Designing an antibody Fv against a thioredoxin-like protein

The target was a thioredoxin-like fold domain-containing protein from Calditrichota.

Target sequence: MSRKIKAILFTHPTCVGCGESIRRMQQWAEERDDLDFEVMSLAGASGHAQAARWHIHSVPTIIFDNNPRYHIMGIPSKTTFEQMMETVRAARTTGGE

Starting Fv, numbered sequentially along each chain: VH: QVQLQQSRAELARPGASVKMSCKASGYIKTSPFLQWVKQRPGQALEWIGYINPKDGQTKNNQKFKDKATLTADKSSSTAYMQLSSLTSDDSAVYYCARGGRSFLYWGQGTTLTVSS VL: DIVLTQSPAILSVTPGDSVSLSCRASQSNDSDSHWYQQRSHESPRLLITYEFFLGSGIPSRFSGNGSGTDFTLNINSVETEDFGMYFCQQRDSRLITFGGGTKLEIK

Co-folded model of the target and the binder:
């Protein structure tokens, strides 16, 4: 049984699209059992530091499995989200942990 | 849309136990976290704990560790909370809710009255 | 353990007034703060999530802000359906904590 995929949504208080991205990700996370969803604000110390580490320069941006290679920029569509989930799952199988 | 339907009001005597239910419908029947919340009349919300209905994993607020037992029947998409050794302090409305970090969907509440 | 202190406990207003409700946390907790409304004889409903963002279907007269340990819910031009209880909530290491609530009542 694989551990849950982690998704971190980066936001900012002035971000126009972040509310919609949060609402979508909350709903999709409630529909499944393989996703651990978090929100980090660029206005917070932790979110600012992590965004700098991963070179995140726009919001909303979602990072999957703590790997900035797997990201969605902007408000996610369901199709793009599902494709990313499949991509991350497949990467775990071929690359190990 | 998520719907959470809770069991009917309960009347119990001190020292008894009651078991109330929360049934999920729609696409969230297997969603990972069902939360339980207590509210005495005119009082604040108190978090009791959660259960993951898929695997039965639970976590309780330490205040309710020996008071509330959380179980689930995944075949019926129903979660249960049993309250034991009832006292008048247990008289409250009990809500179930869905969500891991914020609670987006709430049941209608089950009122428990404990009286001698 | 995080303690959430809401103030005032009771706020009496006339429809049309603008109000602010306060929630103070005993520790800083990054943006994981949420607000709920509970009208008389109803279940709670999510108003504000992650300090700033409106819940689904919530009118724009509600807004939230905060930093560090101090969080605010604002209601611009209170309407009659807004009377009831308001609770802040935080999550800390999977533990859920609610504030004591603020009752918004008609003057």
């Amino acid at each position: 049984m694989s551990r849950k995929i982690k998704a971190i949504l980066f936001t900012h208080p002035t971000c126009v699209g972040c509310g919609e991205s949060i609402r979508r990700m909350q709903q999709w996370a409630e529909e499944r059992d393989d996703l651990d969803f978090e929100v980090m604000s660029l206005a917070g110390a932790s979110g600012h530091a992590q965004a700098a580490r991963w070179h995140i320069h726009s919001v909303p941006t979602i990072i999957f499995d703590n790997n900035p290679r797997y990201h969605i920029m902007g408000i996610p569509s369901k199709t793009t989200f599902e494709q990313m989930m499949e991509t991350v799952r497949a990467a775990r199988t071929t690359g190990g942990e | 849309q998520v719907q959470l339907q809770q069991s009917r009001a309960e009347l119990a005597r001190p020292g008894a136990s009651v078991k109330m239910s929360c049934k999920a419908s729609g696409y969230i029947k297997t969603s990972p976290f069902l939360q339980w919340v207590k509210q005495r009349p005119g009082q604040a919300l108190e978090w009791i704990g959660y259960i993951n209905p898929k695997d039965g994993q639970t976590k309780n607020n330490q205040k309710f560790k020996d008071k509330a037992t959380l179980t689930a029947d995944k075949s019926s998409s129903t979660a249960y909370m049993q309250l034991s050794s009832l006292t008048s302090d247990d008289s409250a409305v009990y809500y179930c809710a869905r969500g891991g970090r914020s609670f987006l969907y709430w049941g209608q509440g089950t009122t428990l009255t404990v009286s001698s | 353990d995080i303690v959430l202190t809401q103030s005032p406990a009771i706020l009496s207003v006339t429809p049309g007034d603008s109000v602010s409700l306060s929630c103070r946390a005993s520790q800083s907790n990054d943006s994981d703060s949420h607000w709920y409304q509970q009208r008389s004889h109803e279940s709670p409903r999510l108003l504000i999530t992650y300090e700033f963002f409106l819940g689904s279907g919530i009118p724009s007269r509600f807004s939230g802000n905060g930093s560090g340990t101090d969080f605010t819910l604002n209601i611009n031009s209170v309407e009659t359906e807004d009377f009831g209880m308001y609770f802040c909530q935080q999550r800390d290491s999977r533990l859920i904590t609610f504030g004591g609530g603020t009752k918004l009542e008609i003057k």

Every structure and outcome described here came from computation, not from experiment.

Trial 1. VH S102->K / VL Y50->P replaced a CDR-H3 serine that hydrogen-bonded to target Q26 and a CDR-L2 tyrosine that rested against target I22 and V39. The modelled interface deteriorated sharply, leaving the starting design as the current lead. The variant could not be placed reliably on the target. Proline may have distorted its loop while removing a hydrophobic contact, although the lysine could also have contributed.

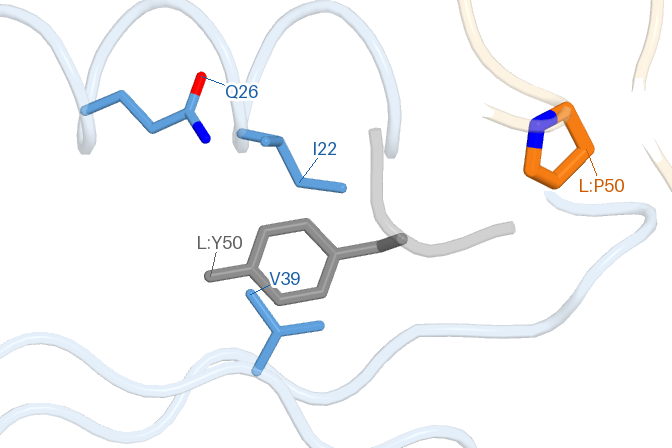
VL Y50->P is overlaid on the earlier pose near target I22, Q26 and V39, with the old side chain gray, the new one orange and target residues blue. The close-ups each come from a single predicted structure, whose polar contacts are dashed; the discussion ignores those that don't recur across predictions.

Trial 2. In VH I28->T / VH R101->K, the CDR-H1 isoleucine had no stable target contact, while the CDR-H3 arginine hydrogen-bonded to the target F37 backbone and formed a salt bridge with E38. The pair outperformed the starting design in silico and became the current lead. VH T28 made no lasting contact and K101 only grazed target F37 and E38, so the contacts did not explain the gain.

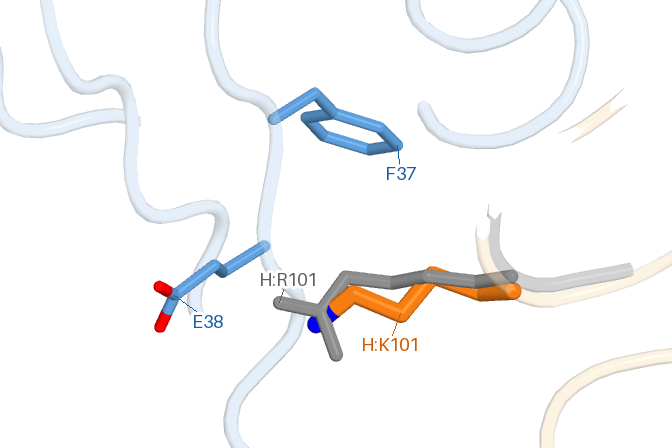
VH R101->K is shown beside target F37 and E38.

Trial 3. VL S31->T / VL F52->G altered a CDR-L1 serine that brushed target S41 and a CDR-L2 phenylalanine that lay against target loop residue P13. The modelled interface held level, and neither substitution was kept. Both new residues were disengaged, and VH Y105 left target E30. However, VH R98 and G99 gained hydrogen bonds to E30 and VH K54 met target D33, which perhaps compensated.

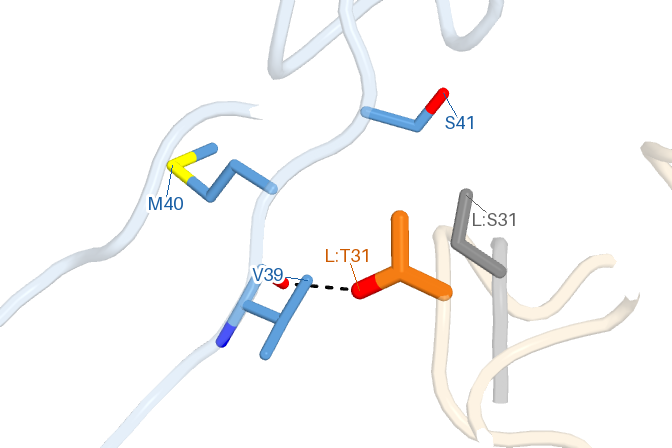
VL S31->T appears with target V39, M40 and S41.

Trial 4. VH G100->V added a branched side chain to CDR-H3, where glycine had only skimmed target E30. The modelled interface improved, and valine was carried forward. Its contact with E30 was equally faint. Because valine allows fewer backbone conformations than glycine, it may have helped by steadying the loop.

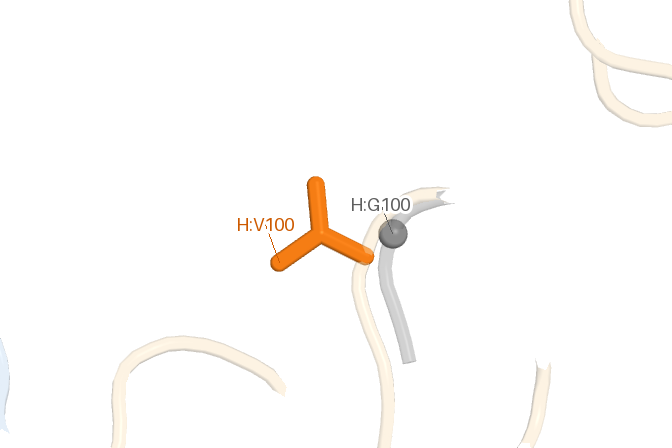
VH G100->V is shown with no target residue near enough to be drawn.

Trial 5. VL Y50->R / VL S56->V exchanged two CDR-L2 residues, the tyrosine covering target I22 and V39 and a serine just reaching target R23. In silico, this variant underperformed the current lead by a wide margin and was dropped. No dependable pose emerged. A charged arginine would plausibly suit that hydrophobic patch poorly, though its effect was not separated from the valine's.

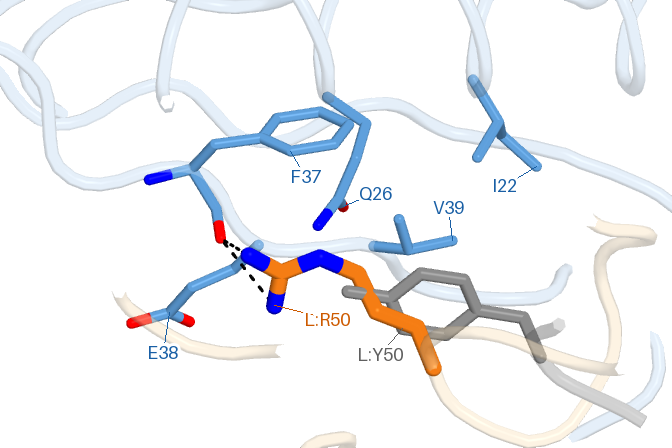
VL Y50->R is drawn with target I22, Q26, F37, E38 and V39.

Trial 6. VH Y27->F / VH L104->F changed a CDR-H1 tyrosine that lightly touched target E31 and a CDR-H3 leucine seated against target helix residues Q26 and E30. The modelled interface deteriorated, so the current lead stood. The pose shifted, with VH F104 lying against target R23 and Q26. Despite new contacts elsewhere, hydrogen bonds from VL T49 to target Q26 and VL L54 to target R23 disappeared. The larger ring may not have fitted the leucine's space.

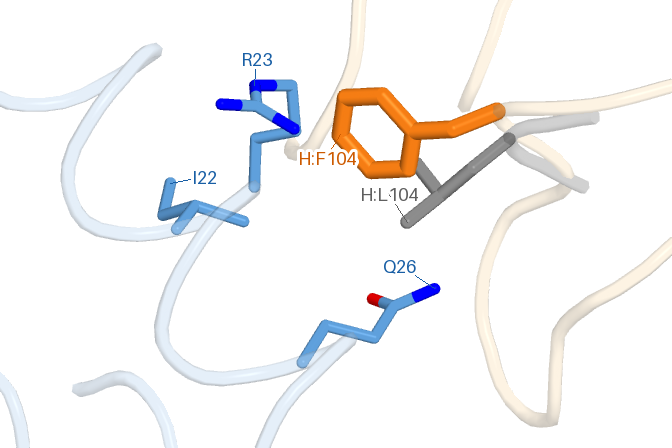
VH L104->F is shown near target I22, R23 and Q26, with the old binder overlaid on the new pose.

Trial 7. VH S31->K / VH L104->D put charges in place of a CDR-H1 serine, hydrogen-bonded to the target E30 backbone, and the leucine on target Q26 and E30. The pair greatly underperformed the current lead in silico and was discarded. Neither new residue held a contact, and VL T49 lost its bond to target Q26. These losses probably mattered, but could not be assigned to one substitution.

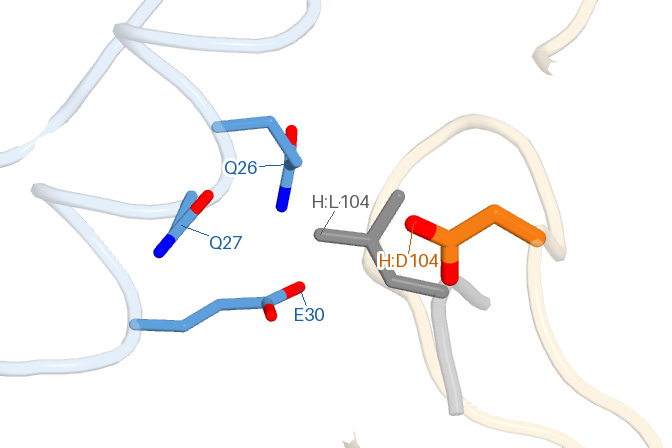
VH L104->D appears with target Q26, Q27 and E30.

Trial 8. VH Y105->K / VL L54->F replaced a CDR-H3 tyrosine leaning on target E30 and a CDR-L2 leucine whose backbone hydrogen-bonded to target R23. A severe deterioration of the modelled interface followed, and the current lead stayed. Without a trustworthy pose, there were no contacts to show which substitution was responsible.

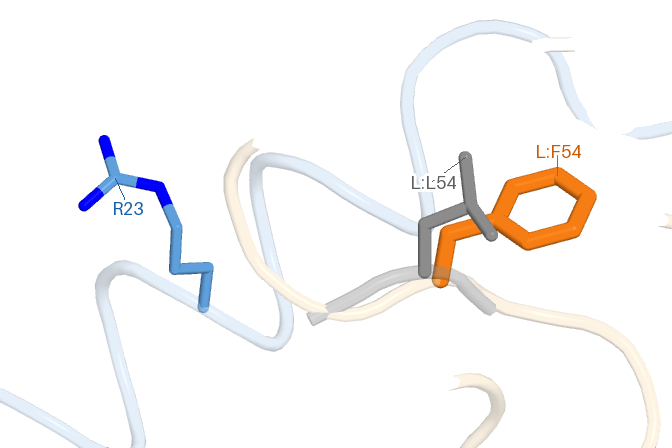
VL L54->F is shown beside target R23.

Trial 9. VH S31->Y / VH S102->F swapped two serines for aromatics. The first had hydrogen-bonded to the target E30 backbone, the second to target Q26. This variant outperformed the current lead in silico and replaced it. VH Y31 made no stable contact, but F102 spread across target I22, R23 and Q26 and bonded to Q26 through its backbone. VH K101 gained contacts with target Q26 and F37, and VL F53 with target H12, while VH L104 and VL T49 let go of Q26. Covering the helix with a ring was a plausible source of the gain, though this pair alone could not establish that.

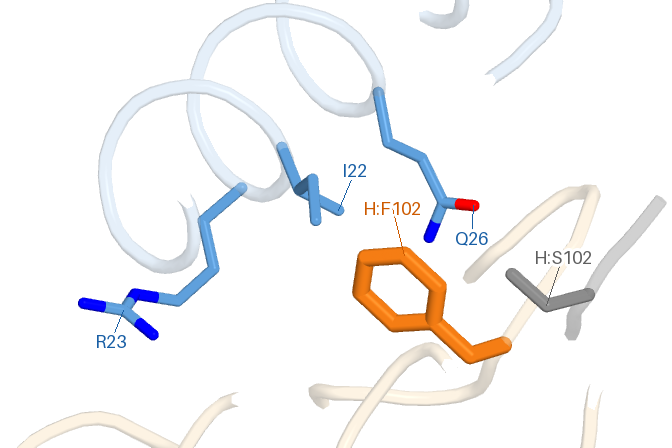
VH S102->F is drawn with target I22, R23 and Q26.

Trial 10. VL Y50->N placed a small amide where tyrosine had spanned target I22 and V39. The modelled interface deteriorated, and tyrosine was retained. Asparagine still met I22 but no longer reached V39, although VH P32 gained contact with target E30. This single substitution suggested that the ring's reach from helix to strand mattered, consistent with the proline and arginine variants.

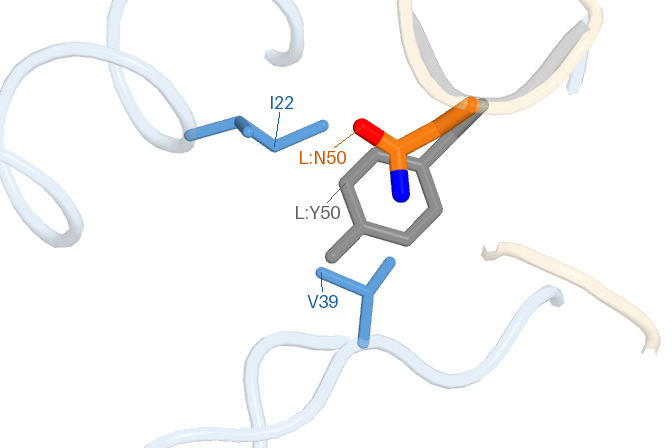
VL Y50->N appears beside target I22 and V39.

Trial 11. VH Y27->P / VL F52->L removed two rings, which in the current lead rested on target E31 and P13 respectively. The variant underperformed heavily in silico and was set aside. VH P27 lost the E31 contact. VL L52 still touched P13, but neighboring F53 came away from target H12 and P13. Since even glycine had been tolerated at VL 52 in an earlier background, proline in CDR-H1 was the likelier, though unproven, cause.

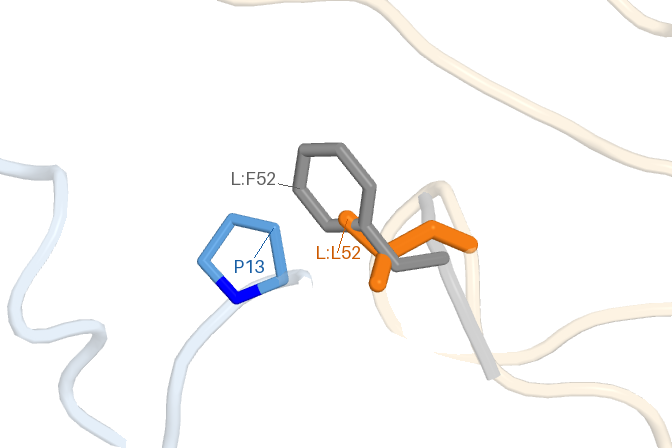
VL F52->L is shown with target P13.

Trial 12. VH Y31->F / VH F102->A changed a tyrosine with no stable contact and the phenylalanine covering target I22, R23 and Q26. The modelled interface deteriorated, and both substitutions were rejected. Alanine scarcely reached Q26. The contacts that VH K101 and VL F53 had gained in trial 9 vanished, while VH L104 and VL T49 returned to target Q26. This reversal suggested that the ring at VH 102 also organized its neighbors.

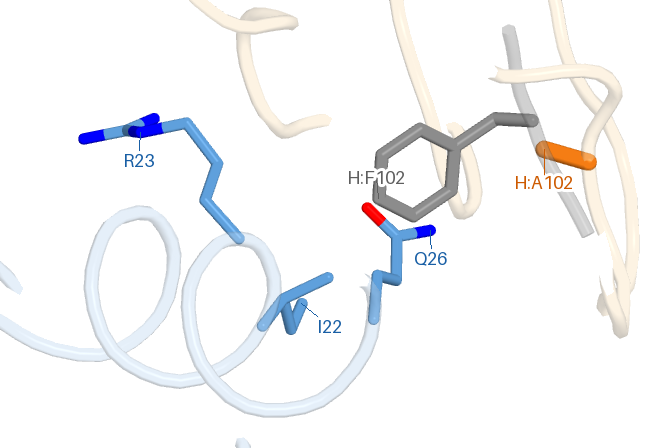
VH F102->A is drawn with target I22, R23 and Q26.

Trial 13. VH K29->G / VL L95->T altered residues in CDR-H1 and CDR-L3 that had no lasting target contact. In silico the variant roughly matched the current lead, which was kept. Neither replacement engaged the target, probably explaining the indifference. A new salt bridge between VH R98 and target E31 brought no evident net benefit.

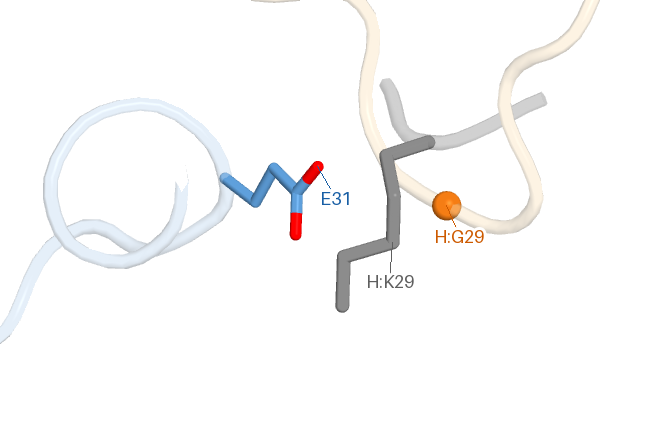
VH K29->G appears with target E31.

Trial 14. VH F102->Y added one hydroxyl to the ring lying across target I22, R23 and Q26. Tyrosine underperformed phenylalanine in silico and was not adopted. It still lay against I22 and Q26 but lost the R23 contact and the backbone hydrogen bond to Q26, while VL F53 left target P13. The hydroxyl, which needs both room and a polar partner, may have displaced the ring.

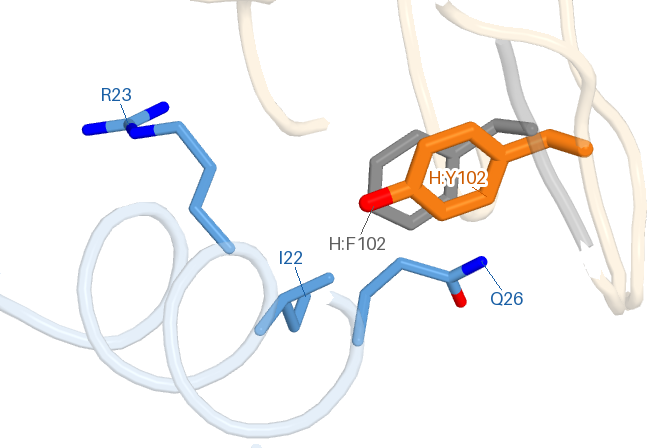
VH F102->Y is shown beside target I22, R23 and Q26.

Trial 15. VL F52->Y made the same chemical change to the CDR-L2 ring on target P13. The modelled interface was essentially unchanged, and the current lead remained. Tyrosine preserved the P13 contact, so this site apparently had room for a hydroxyl but little use for one.

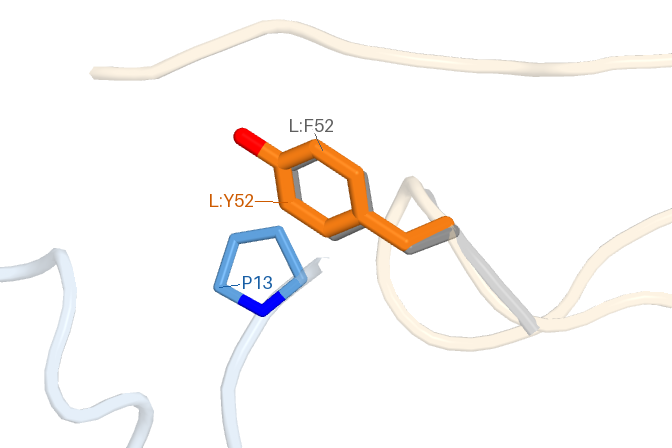
VL F52->Y is drawn with target P13.

Trial 16. VH F33->A / VH L104->D replaced a CDR-H1 phenylalanine and the CDR-H3 leucine, neither of which steadily touched the target in the current lead. The modelled interface improved, and both substitutions were carried forward. VH A33 made no stable contact, while D104 hydrogen-bonded to target Q26 despite the nearby negative charge of target E30. VH P32, K54 and V100 gained contacts with target E30, D33 and Q26 respectively. Unlike in trial 7, aspartate displaced no leucine contacts and came with a different partner substitution, and either difference might explain the contrast.

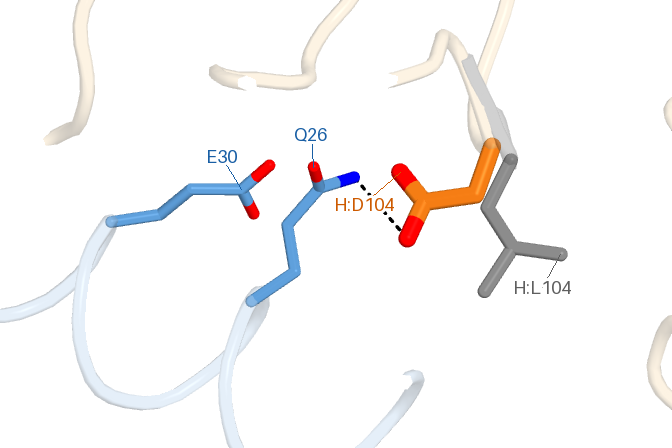
VH L104->D appears beside target Q26 and E30.

Trial 17. VH G99->S / VH F102->I changed a CDR-H3 glycine whose backbone bonded to target E30 and the phenylalanine on target I22 and Q26. The pair markedly underperformed the current lead in silico and was dropped. Serine hydrogen-bonded to Q26 and E30, but isoleucine hardly met Q26. VH P32 lost its contact with target E30, VH R98 its salt bridge there, and VH V100 its bond to target Q26. Losing the flat ring, glycine's flexibility or both may have unsettled the loop.

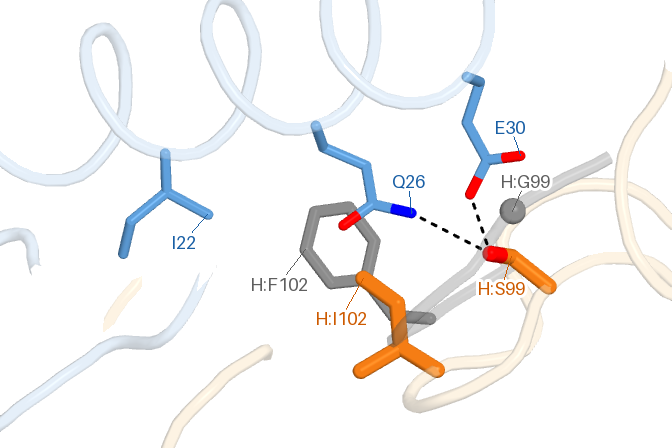
VH G99->S / VH F102->I is shown with target I22, Q26 and E30.

Trial 18. VH F102->H / VL F52->V replaced the ring on target I22 and Q26 and the ring on target P13. The modelled interface deteriorated steeply, leaving the current lead in place. Valine kept the P13 contact, while histidine touched and hydrogen-bonded to Q26 but lost I22. VH G99 and V100 also lost their backbone bonds to the target. A smaller, more polar ring probably covered the helix less well, although valine may have contributed.

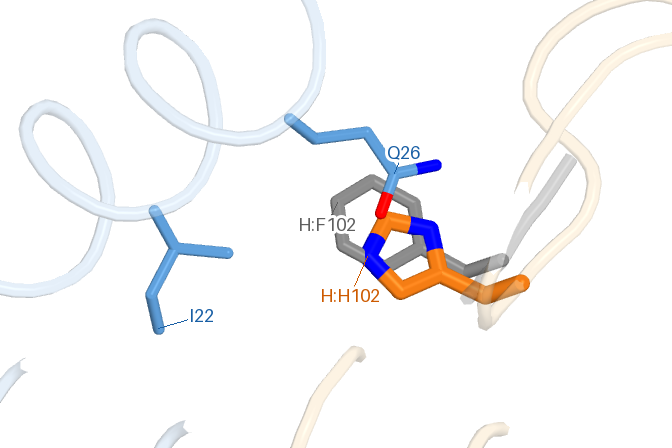
VH F102->H is drawn beside target I22 and Q26.

The best design was the one from trial 16, which far outperformed the start in silico and had a confidently predicted interface. It left VL unchanged and carried VH I28->T / S31->Y / F33->A / G100->V / R101->K / S102->F / L104->D.

Final sequence: VH: QVQLQQSRAELARPGASVKMSCKASGYTKTYPALQWVKQRPGQALEWIGYINPKDGQTKNNQKFKDKATLTADKSSSTAYMQLSSLTSDDSAVYYCARGVKFFDYWGQGTTLTVSS VL: DIVLTQSPAILSVTPGDSVSLSCRASQSNDSDSHWYQQRSHESPRLLITYEFFLGSGIPSRFSGNGSGTDFTLNINSVETEDFGMYFCQQRDSRLITFGGGTKLEIK

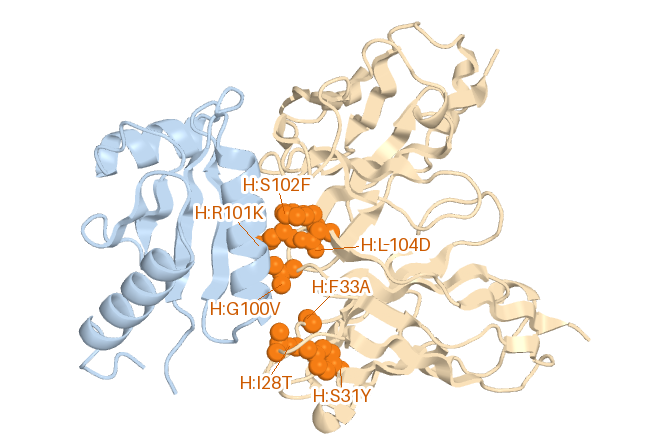
The whole final complex is shown with the target pale blue, the binder pale orange and side chains that differ from the start as orange spheres.

The predictions favored aromatic cover around target I22. At VH 102 they preferred phenylalanine: tyrosine alone underperformed, as did pairs containing alanine, isoleucine, histidine or lysine. At VL 50 they preferred tyrosine bridging target I22 and V39. VL F53, never varied, lay against target T11, H12, P13, C18, G19 and I22, whereas VL 52 appeared more tolerant of change.

Around this patch, the predictions favored polar contacts from CDR-H3. Target Q26 was hydrogen-bonded by the backbone of VH V100, K101 and F102 and by VH D104, an aspartate whose value appeared to depend on context. Positive side chains met target acids, VH R98 pairing with E30 and VH K101 with E38, while VH K54 in CDR-H2 rested on target D33. VH P32 and G99 also held target E30, and VH V100 and K101 lay against target F37.

The predictions argued against shrinking the rings at VH 102 and VL 50 or making them more polar. On the weaker evidence of paired substitutions, they also discouraged proline at VH 27 or VL 50, extra bulk at VH 104, and new hydrogen bonds bought at the cost of hydrophobic cover.